A lysine, projecting from a helix beside an exposed β-strand, was the most distinctive residue of the binding site, meeting both acidic and nonpolar side chains of the starting design. The target was an NAD(P)-binding domain-containing protein from Clupeocephala, and the design was a 94-residue minibinder.

Target sequence: MSDSIKNVAIFGATGMTGLATLPIAVAAGYNVTVLVRDPAKLPDDHKASRVVVGDVLKKDDVKKTLEGQDAVIIILGTRNDLT

Starting binder sequence: SNYIELSEDEMKEALRKHLIKLGLFSDDEMVNYLMKKLKKGKFAIYFHYGNPIFDPEDKPNYVFILEKVDKKGEKEIYVFEYKNGKWYLYKENQ

This is the structural model for those sequences.
Amino acid sequence: MSDSIKNVAIFGATGMTGLATLPIAVAAGYNVTVLVRDPAKLPDDHKASRVVVGDVLKKDDVKKTLEGQDAVIIILGTRNDLT
Amino acid sequence: SNYIELSEDEMKEALRKHLIKLGLFSDDEMVNYLMKKLKKGKFAIYFHYGNPIFDPEDKPNYVFILEKVDKKGEKEIYVFEYKNGKWYLYKENQ
């Protein structure tokens, strides 16, 4: 049916790469949903369409976040987050 | 181009491998859930390795897309597609 991506979920949005990606996805016109444990870690002026408070390590939170999405962006941490 | 057909089990293994690599759930329930969404053709998964900036113009299709960035900053893009009841894998050039 719909052939365009409009609704996008981001996992890892409060990491270094995720904080850079979120405004780019919003500026591109996507309806962005983020899954975060602590919404206070998002900038006050974030433009996400939806904030799901939960844990990427909890399967039900992941499945809830993915309902209705056209895509998911799964972002590994930067070298600063890797060892 | 190098358009390779994958079996259902080969596609599941590919998905599981990358879920494990990212530290996500890789049990049969989660793998089957994601496979089902991908088969419907209205869902895409973008696995980003390294630190690339997301480019929304890269892949408008509802497919499983693996994007990697090599040491020189060049993207290696592997596309897994479900078409006509079959899975296919190919690598895109930049």

That lysine, target K59, formed salt bridges with binder D27 and E29, while the binder's second strand paired with the target backbone at D70, V72 and I74. All structures and binding outcomes here came from computational prediction rather than measurement. Each mutant was built from, and compared with, the best design so far, called the incumbent.

## Mutant 1: position 55

The substitution D55->I replaced a binder loop aspartate that had no steady partner on the target. The mutant ranked far higher and became the incumbent. I55 packed against target I24 and Y30, although a few contacts elsewhere disappeared, including a hydrogen bond from binder Y33 to target E67. Isoleucine probably suited this nonpolar patch better than a carboxylate, which is costly to strip of water.

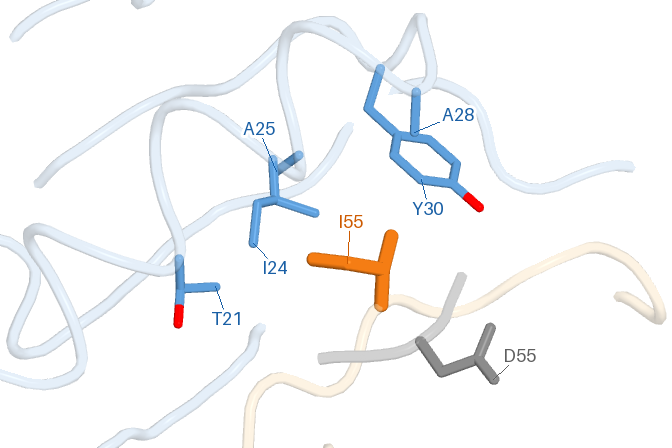
D55->I beside target I24 and Y30, with the old side chain gray, the new one orange and target residues blue. Only one of the repeated predictions is pictured each time, with dashes for its possible hydrogen bonds; a bond that most other predictions lack is treated as absent in the text.

## Mutant 2: positions 27, 33 and 60

D27->E, Y33->L and P60->I were made together. Binder D27 had paired with target K59, Y33 had rested on target K63, and P60 had grazed target D3. Predicted binding was far worse, so the incumbent stayed. E27 lost the salt bridge, and L33 only brushed target K63 and L66. Either loss could have loosened the hold on the target helix.

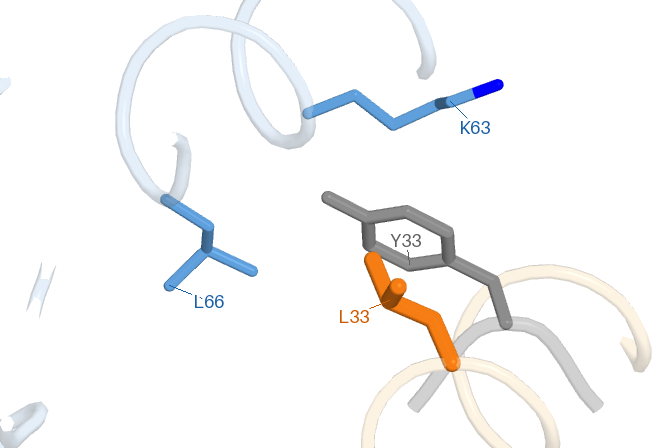
Y33->L beside target K63 and L66.

## Mutant 3: position 46

Y46->G removed a ring from the binder's pairing strand, where it had covered target A71 and I73. This mutant underperformed in silico and was dropped. Glycine kept the backbone hydrogen bonds to target V72 and I74, suggesting that the cost lay in lost packing or a more flexible strand.

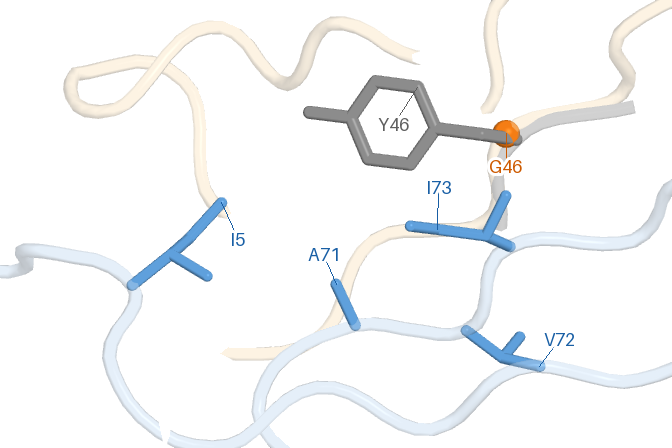
Y46->G beside target A71, V72 and I73.

## Mutant 4: position 43

F43->L altered a binder loop residue lying against target L66, A71 and V72. The ranking hardly moved, and F43 was retained. Leucine still reached target A71 and V72 and exchanged L66 for Q69, so a smaller nonpolar side chain apparently sufficed.

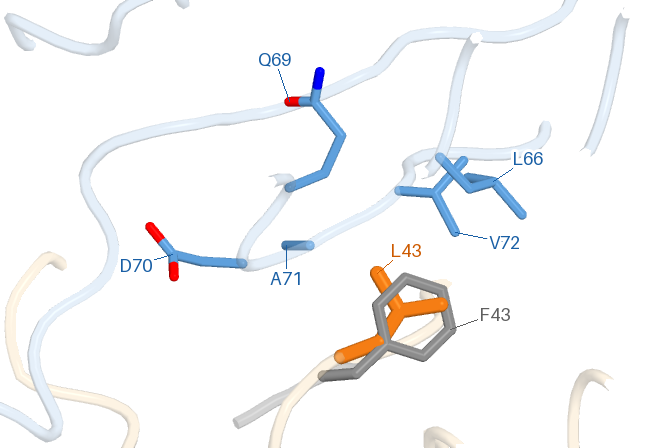
F43->L among target L66, Q69, A71 and V72.

## Mutant 5: positions 29, 34 and 43

F43->L was next combined with E29->D and L34->E in the binder's second helix. E29 had formed salt bridges with target K59 and K63, while L34 had skimmed target L66. By the model, the mutant was far less likely to bind, and it was discarded with no reliable placement on the target. Since F43->L alone was tolerated, suspicion fell on the shortened acid at 29 or the new charge at 34.

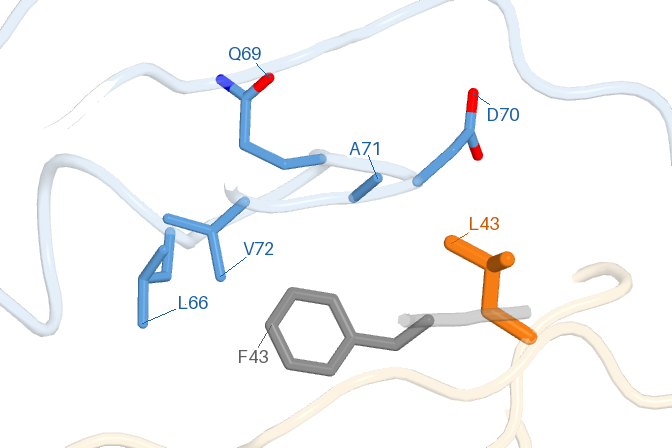
F43->L near target L66, A71 and V72, with the mutant superimposed on the incumbent's pose.

## Mutant 6: positions 60 to 62

P60->E, N61->G and Y62->V rewrote a binder loop segment whose only contact was a faint one between P60 and target D3. Predicted binding was about the same, and none was kept. The new residues made no lasting contacts, consistent with a segment outside the main interface.

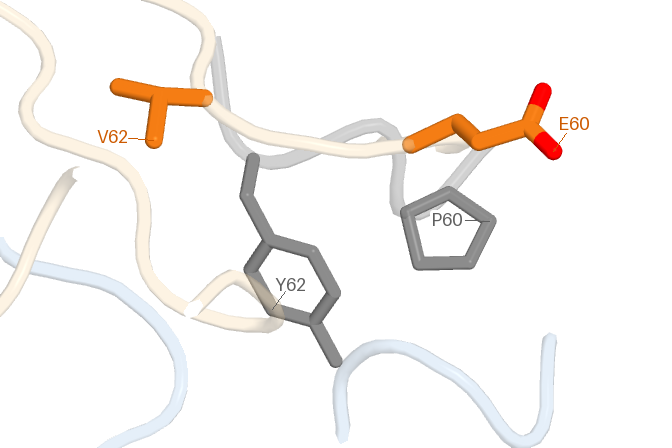
P60->E and Y62->V, with the old binder laid onto the new pose and no target residue close enough to draw.

## Mutant 7: position 48

H48->P placed proline in the binder's pairing strand, where histidine had shared a backbone hydrogen bond with target I74. The mutant ranked about level with the incumbent, which remained. Proline, lacking an amide hydrogen, lost that bond but packed against target I73. The new contact may have compensated, or this end of the pairing may have mattered little.

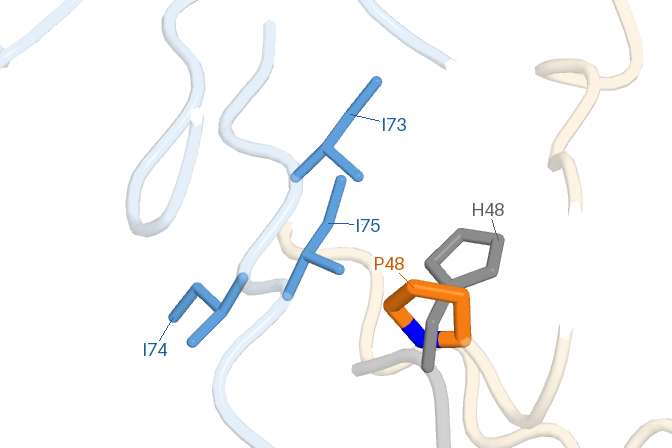
H48->P beside target I73, I74 and I75.

## Mutant 8: position 25

F25->N put a polar group in place of a binder loop ring that had leaned on target L57 and K59. Performance in silico was similar, and the substitution was not adopted. Asparagine kept both contacts and gained hydrogen bonds to the backbone of target V56 and L57. These perhaps offset the loss of the ring and of the salt bridge from binder E29 to target K59.

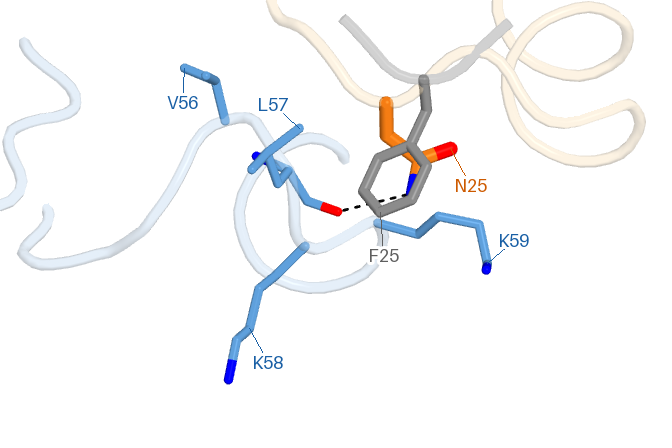
F25->N beside target V56, L57 and K59.

## Mutant 9: positions 29, 46 and 57

This mutant carried E29->K, Y46->H and E57->A. Binder E29 had bridged target K59 and K63, Y46 had covered target A71 and I73, and E57 had just reached target Y30. It ranked far lower and was set aside. No trustworthy complex emerged. Repulsion at 29 and poorer packing at 46 were both plausible, but their effects could not be separated.

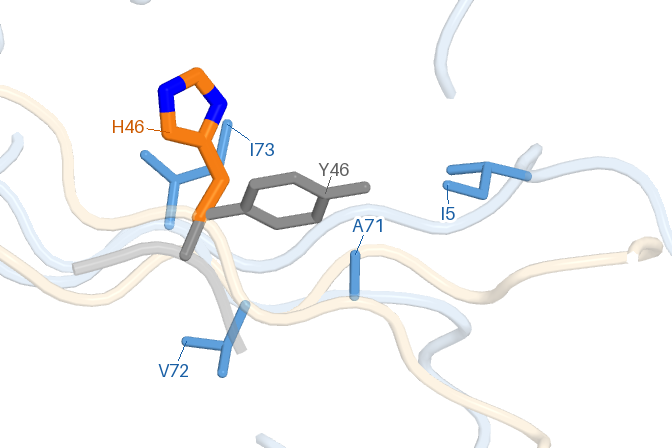
Y46->H near target A71 and I73, with the mutant overlaid on the incumbent's pose.

## Mutant 10: position 29

E29->R, on its own, reversed the binder charge facing target K59 and K63. The mutant was predicted to bind far worse, so glutamate stayed. The model could not place the binder with confidence, probably because arginine replaced attraction to the lysines with repulsion. Both earlier combinations that altered E29 fitted a need for glutamate here.

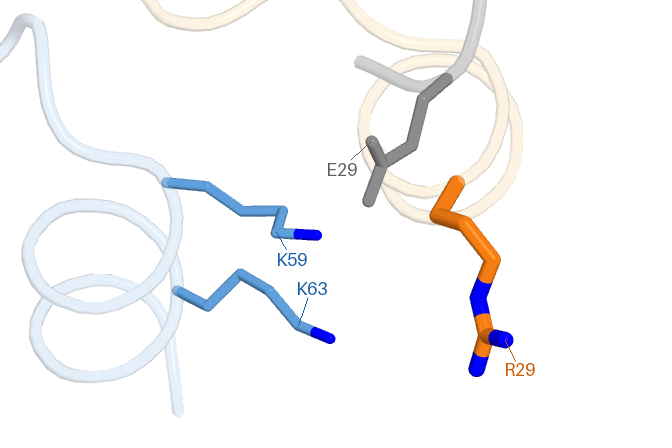
E29->R facing target K59 and K63.

## Mutant 11: position 37

K37->A shortened a lysine in the binder's second helix that had only light contact with target L66. The mutant underperformed by a wide margin in silico and was rejected. The binder shifted, and its M30, Y33 and F43 lost packing against target K59, K63 and L66, respectively. The lysine's own slight contact did not explain so large an effect.

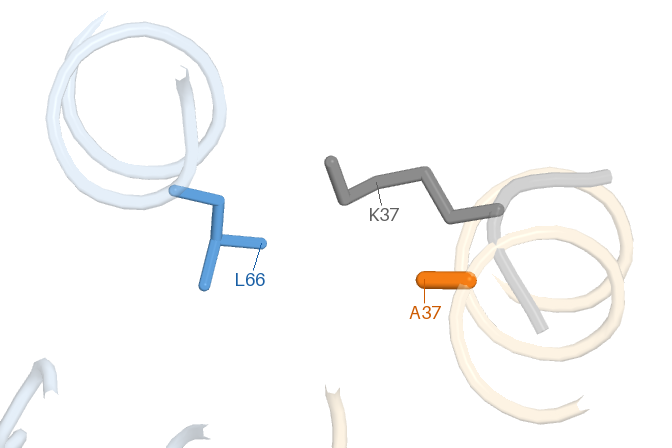
K37->A near target L66.

## Mutant 12: positions 22, 44 and 60

L22->Y, A44->L and P60->N came together. Binder L22 had touched target I74 and L76, A44 had paired with the backbone of target D70 and V72, and P60 had grazed target D3. By the model, binding was about as likely as before, and the incumbent stood. Y22 kept only target L76, L44 added packing on target A71 as binder Y46 lost it, and N60 reached target M1. Gains and losses may have cancelled.

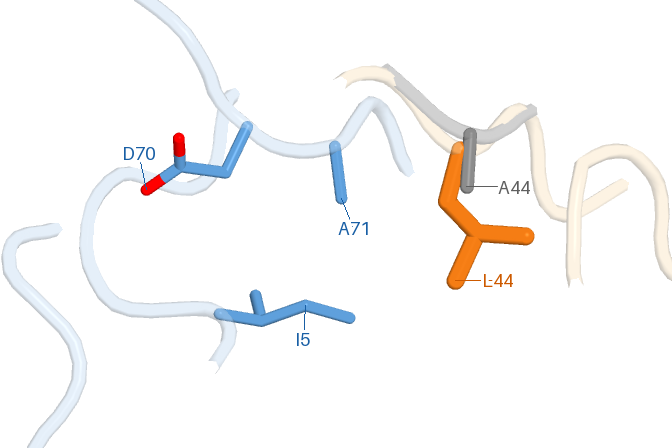
A44->L beside target I5, D70 and A71.

## Mutant 13: position 48

H48->F revisited the binder residue whose backbone bonded to target I74. The rank was essentially unchanged, and histidine was kept. Phenylalanine preserved the bond and added contact with target I73. Together with the proline result, this suggested a permissive position.

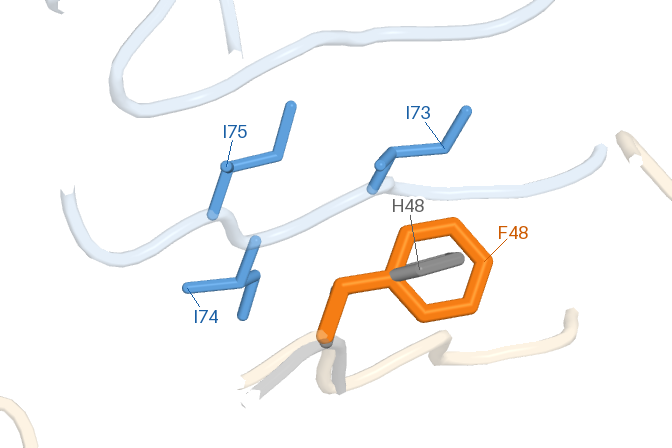
H48->F beside target I73, I74 and I75.

## Mutant 14: position 58

D58->G removed a binder loop carboxylate with no persistent target contact. It made little difference to predicted binding and was not carried forward. Glycine merely brushed target D3, so the position appeared peripheral.

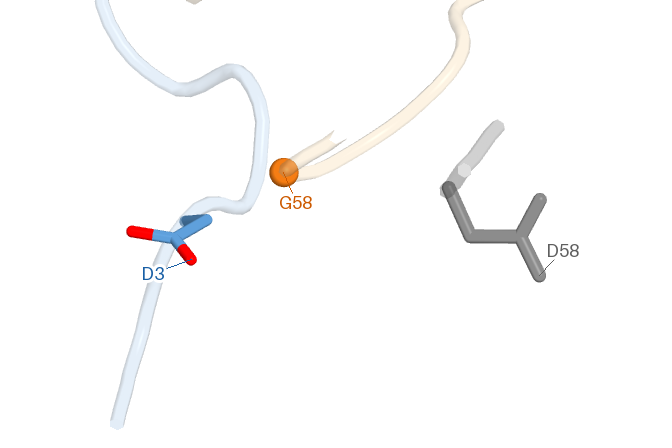
D58->G near target D3, with the old binder laid onto the new pose.

## Mutant 15: positions 25, 42 and 70

F25->P, K42->R and D70->K changed three binder loop residues. F25 had rested on target L57 and K59, K42 had scarcely reached target Q69 and D70, and the binder's own D70 had no steady contact. The mutant outperformed the incumbent in silico and replaced it. R42 formed a salt bridge with target D70, P25 kept the ring's partners, and K70 remained unengaged. Binder K37 also gained a hydrogen bond to the backbone of target L66. The new polar contacts offered a likely explanation, although no substitution was tested alone.

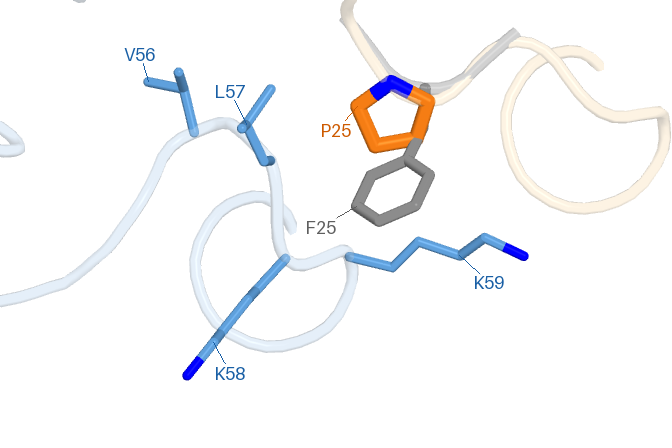
F25->P beside target V56, L57 and K59.

## Mutant 16: position 44

A44->L was now made singly, at the binder alanine paired with the backbone of target D70 and V72. The mutant ranked lower, and alanine was retained. Leucine kept those bonds and touched target I5 and A71, but the binder shifted and its Y46 again lost target A71. The extra bulk may have crowded the paired strands, a cost perhaps masked by the different background of mutant 12.

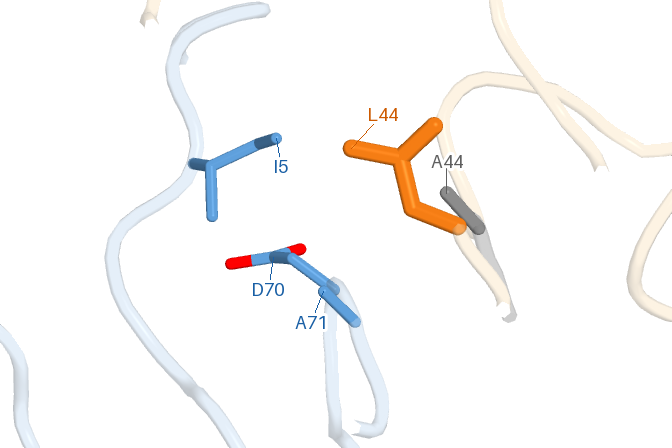
A44->L near target I5, D70 and A71.

## Mutant 17: positions 33, 43 and 46

Y33->L, F43->K and Y46->L replaced three binder aromatics. Y33 had lain on target K63, F43 against target L66 and Q69 through V72, and Y46 over target A71 and I73. Predicted binding was far worse, leaving the incumbent in place. No dependable pose was found. Lost ring surface and a charge in a largely nonpolar niche were possible causes, with no single substitution identifiable as responsible.

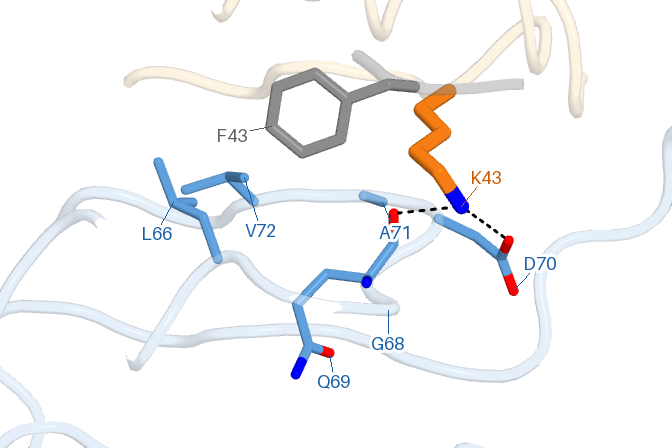
F43->K near target L66, Q69, A71 and V72, with the mutant laid onto the incumbent's pose.

## What the target favored

The best design was mutant 15, which carried D55->I, F25->P, K42->R and D70->K. It ranked far higher than the start, and its interface was predicted with confidence.

Final binder sequence: SNYIELSEDEMKEALRKHLIKLGLPSDDEMVNYLMKKLKKGRFAIYFHYGNPIFIPEDKPNYVFILEKVKKKGEKEIYVFEYKNGKWYLYKENQ

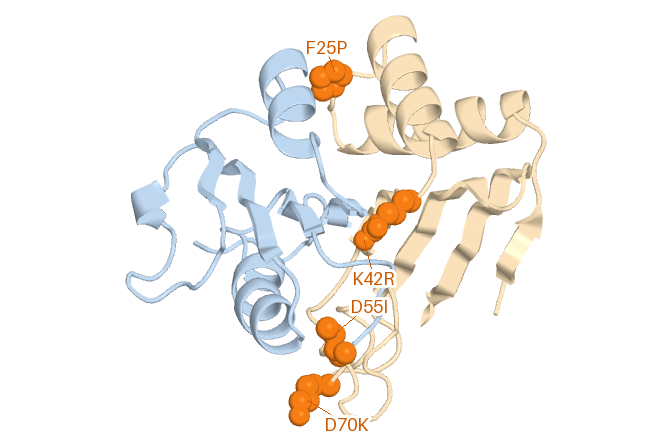
The final complex, with the target pale blue, the binder pale orange and side chains that differ from the start as orange spheres.

The predictions favored a binder strand paired with target D70, V72 and I74, bearing a small residue at 44 and tyrosine at 46, with phenylalanine or leucine just before it at 43. They also favored a nonpolar side chain at binder 55 against target I24 and Y30, glutamate at binder 29 facing target K59 and K63, and lysine at binder 37 near target L66. Support for binder D27, Y33 and R42 came only from combined substitutions, while binder positions 25, 48, 58 and 60 to 62 tolerated change. The changes to avoid in the binder, by the model, were a positive charge at 29, a return to aspartate at 55, truncation at 37 or 46, and added bulk at 44.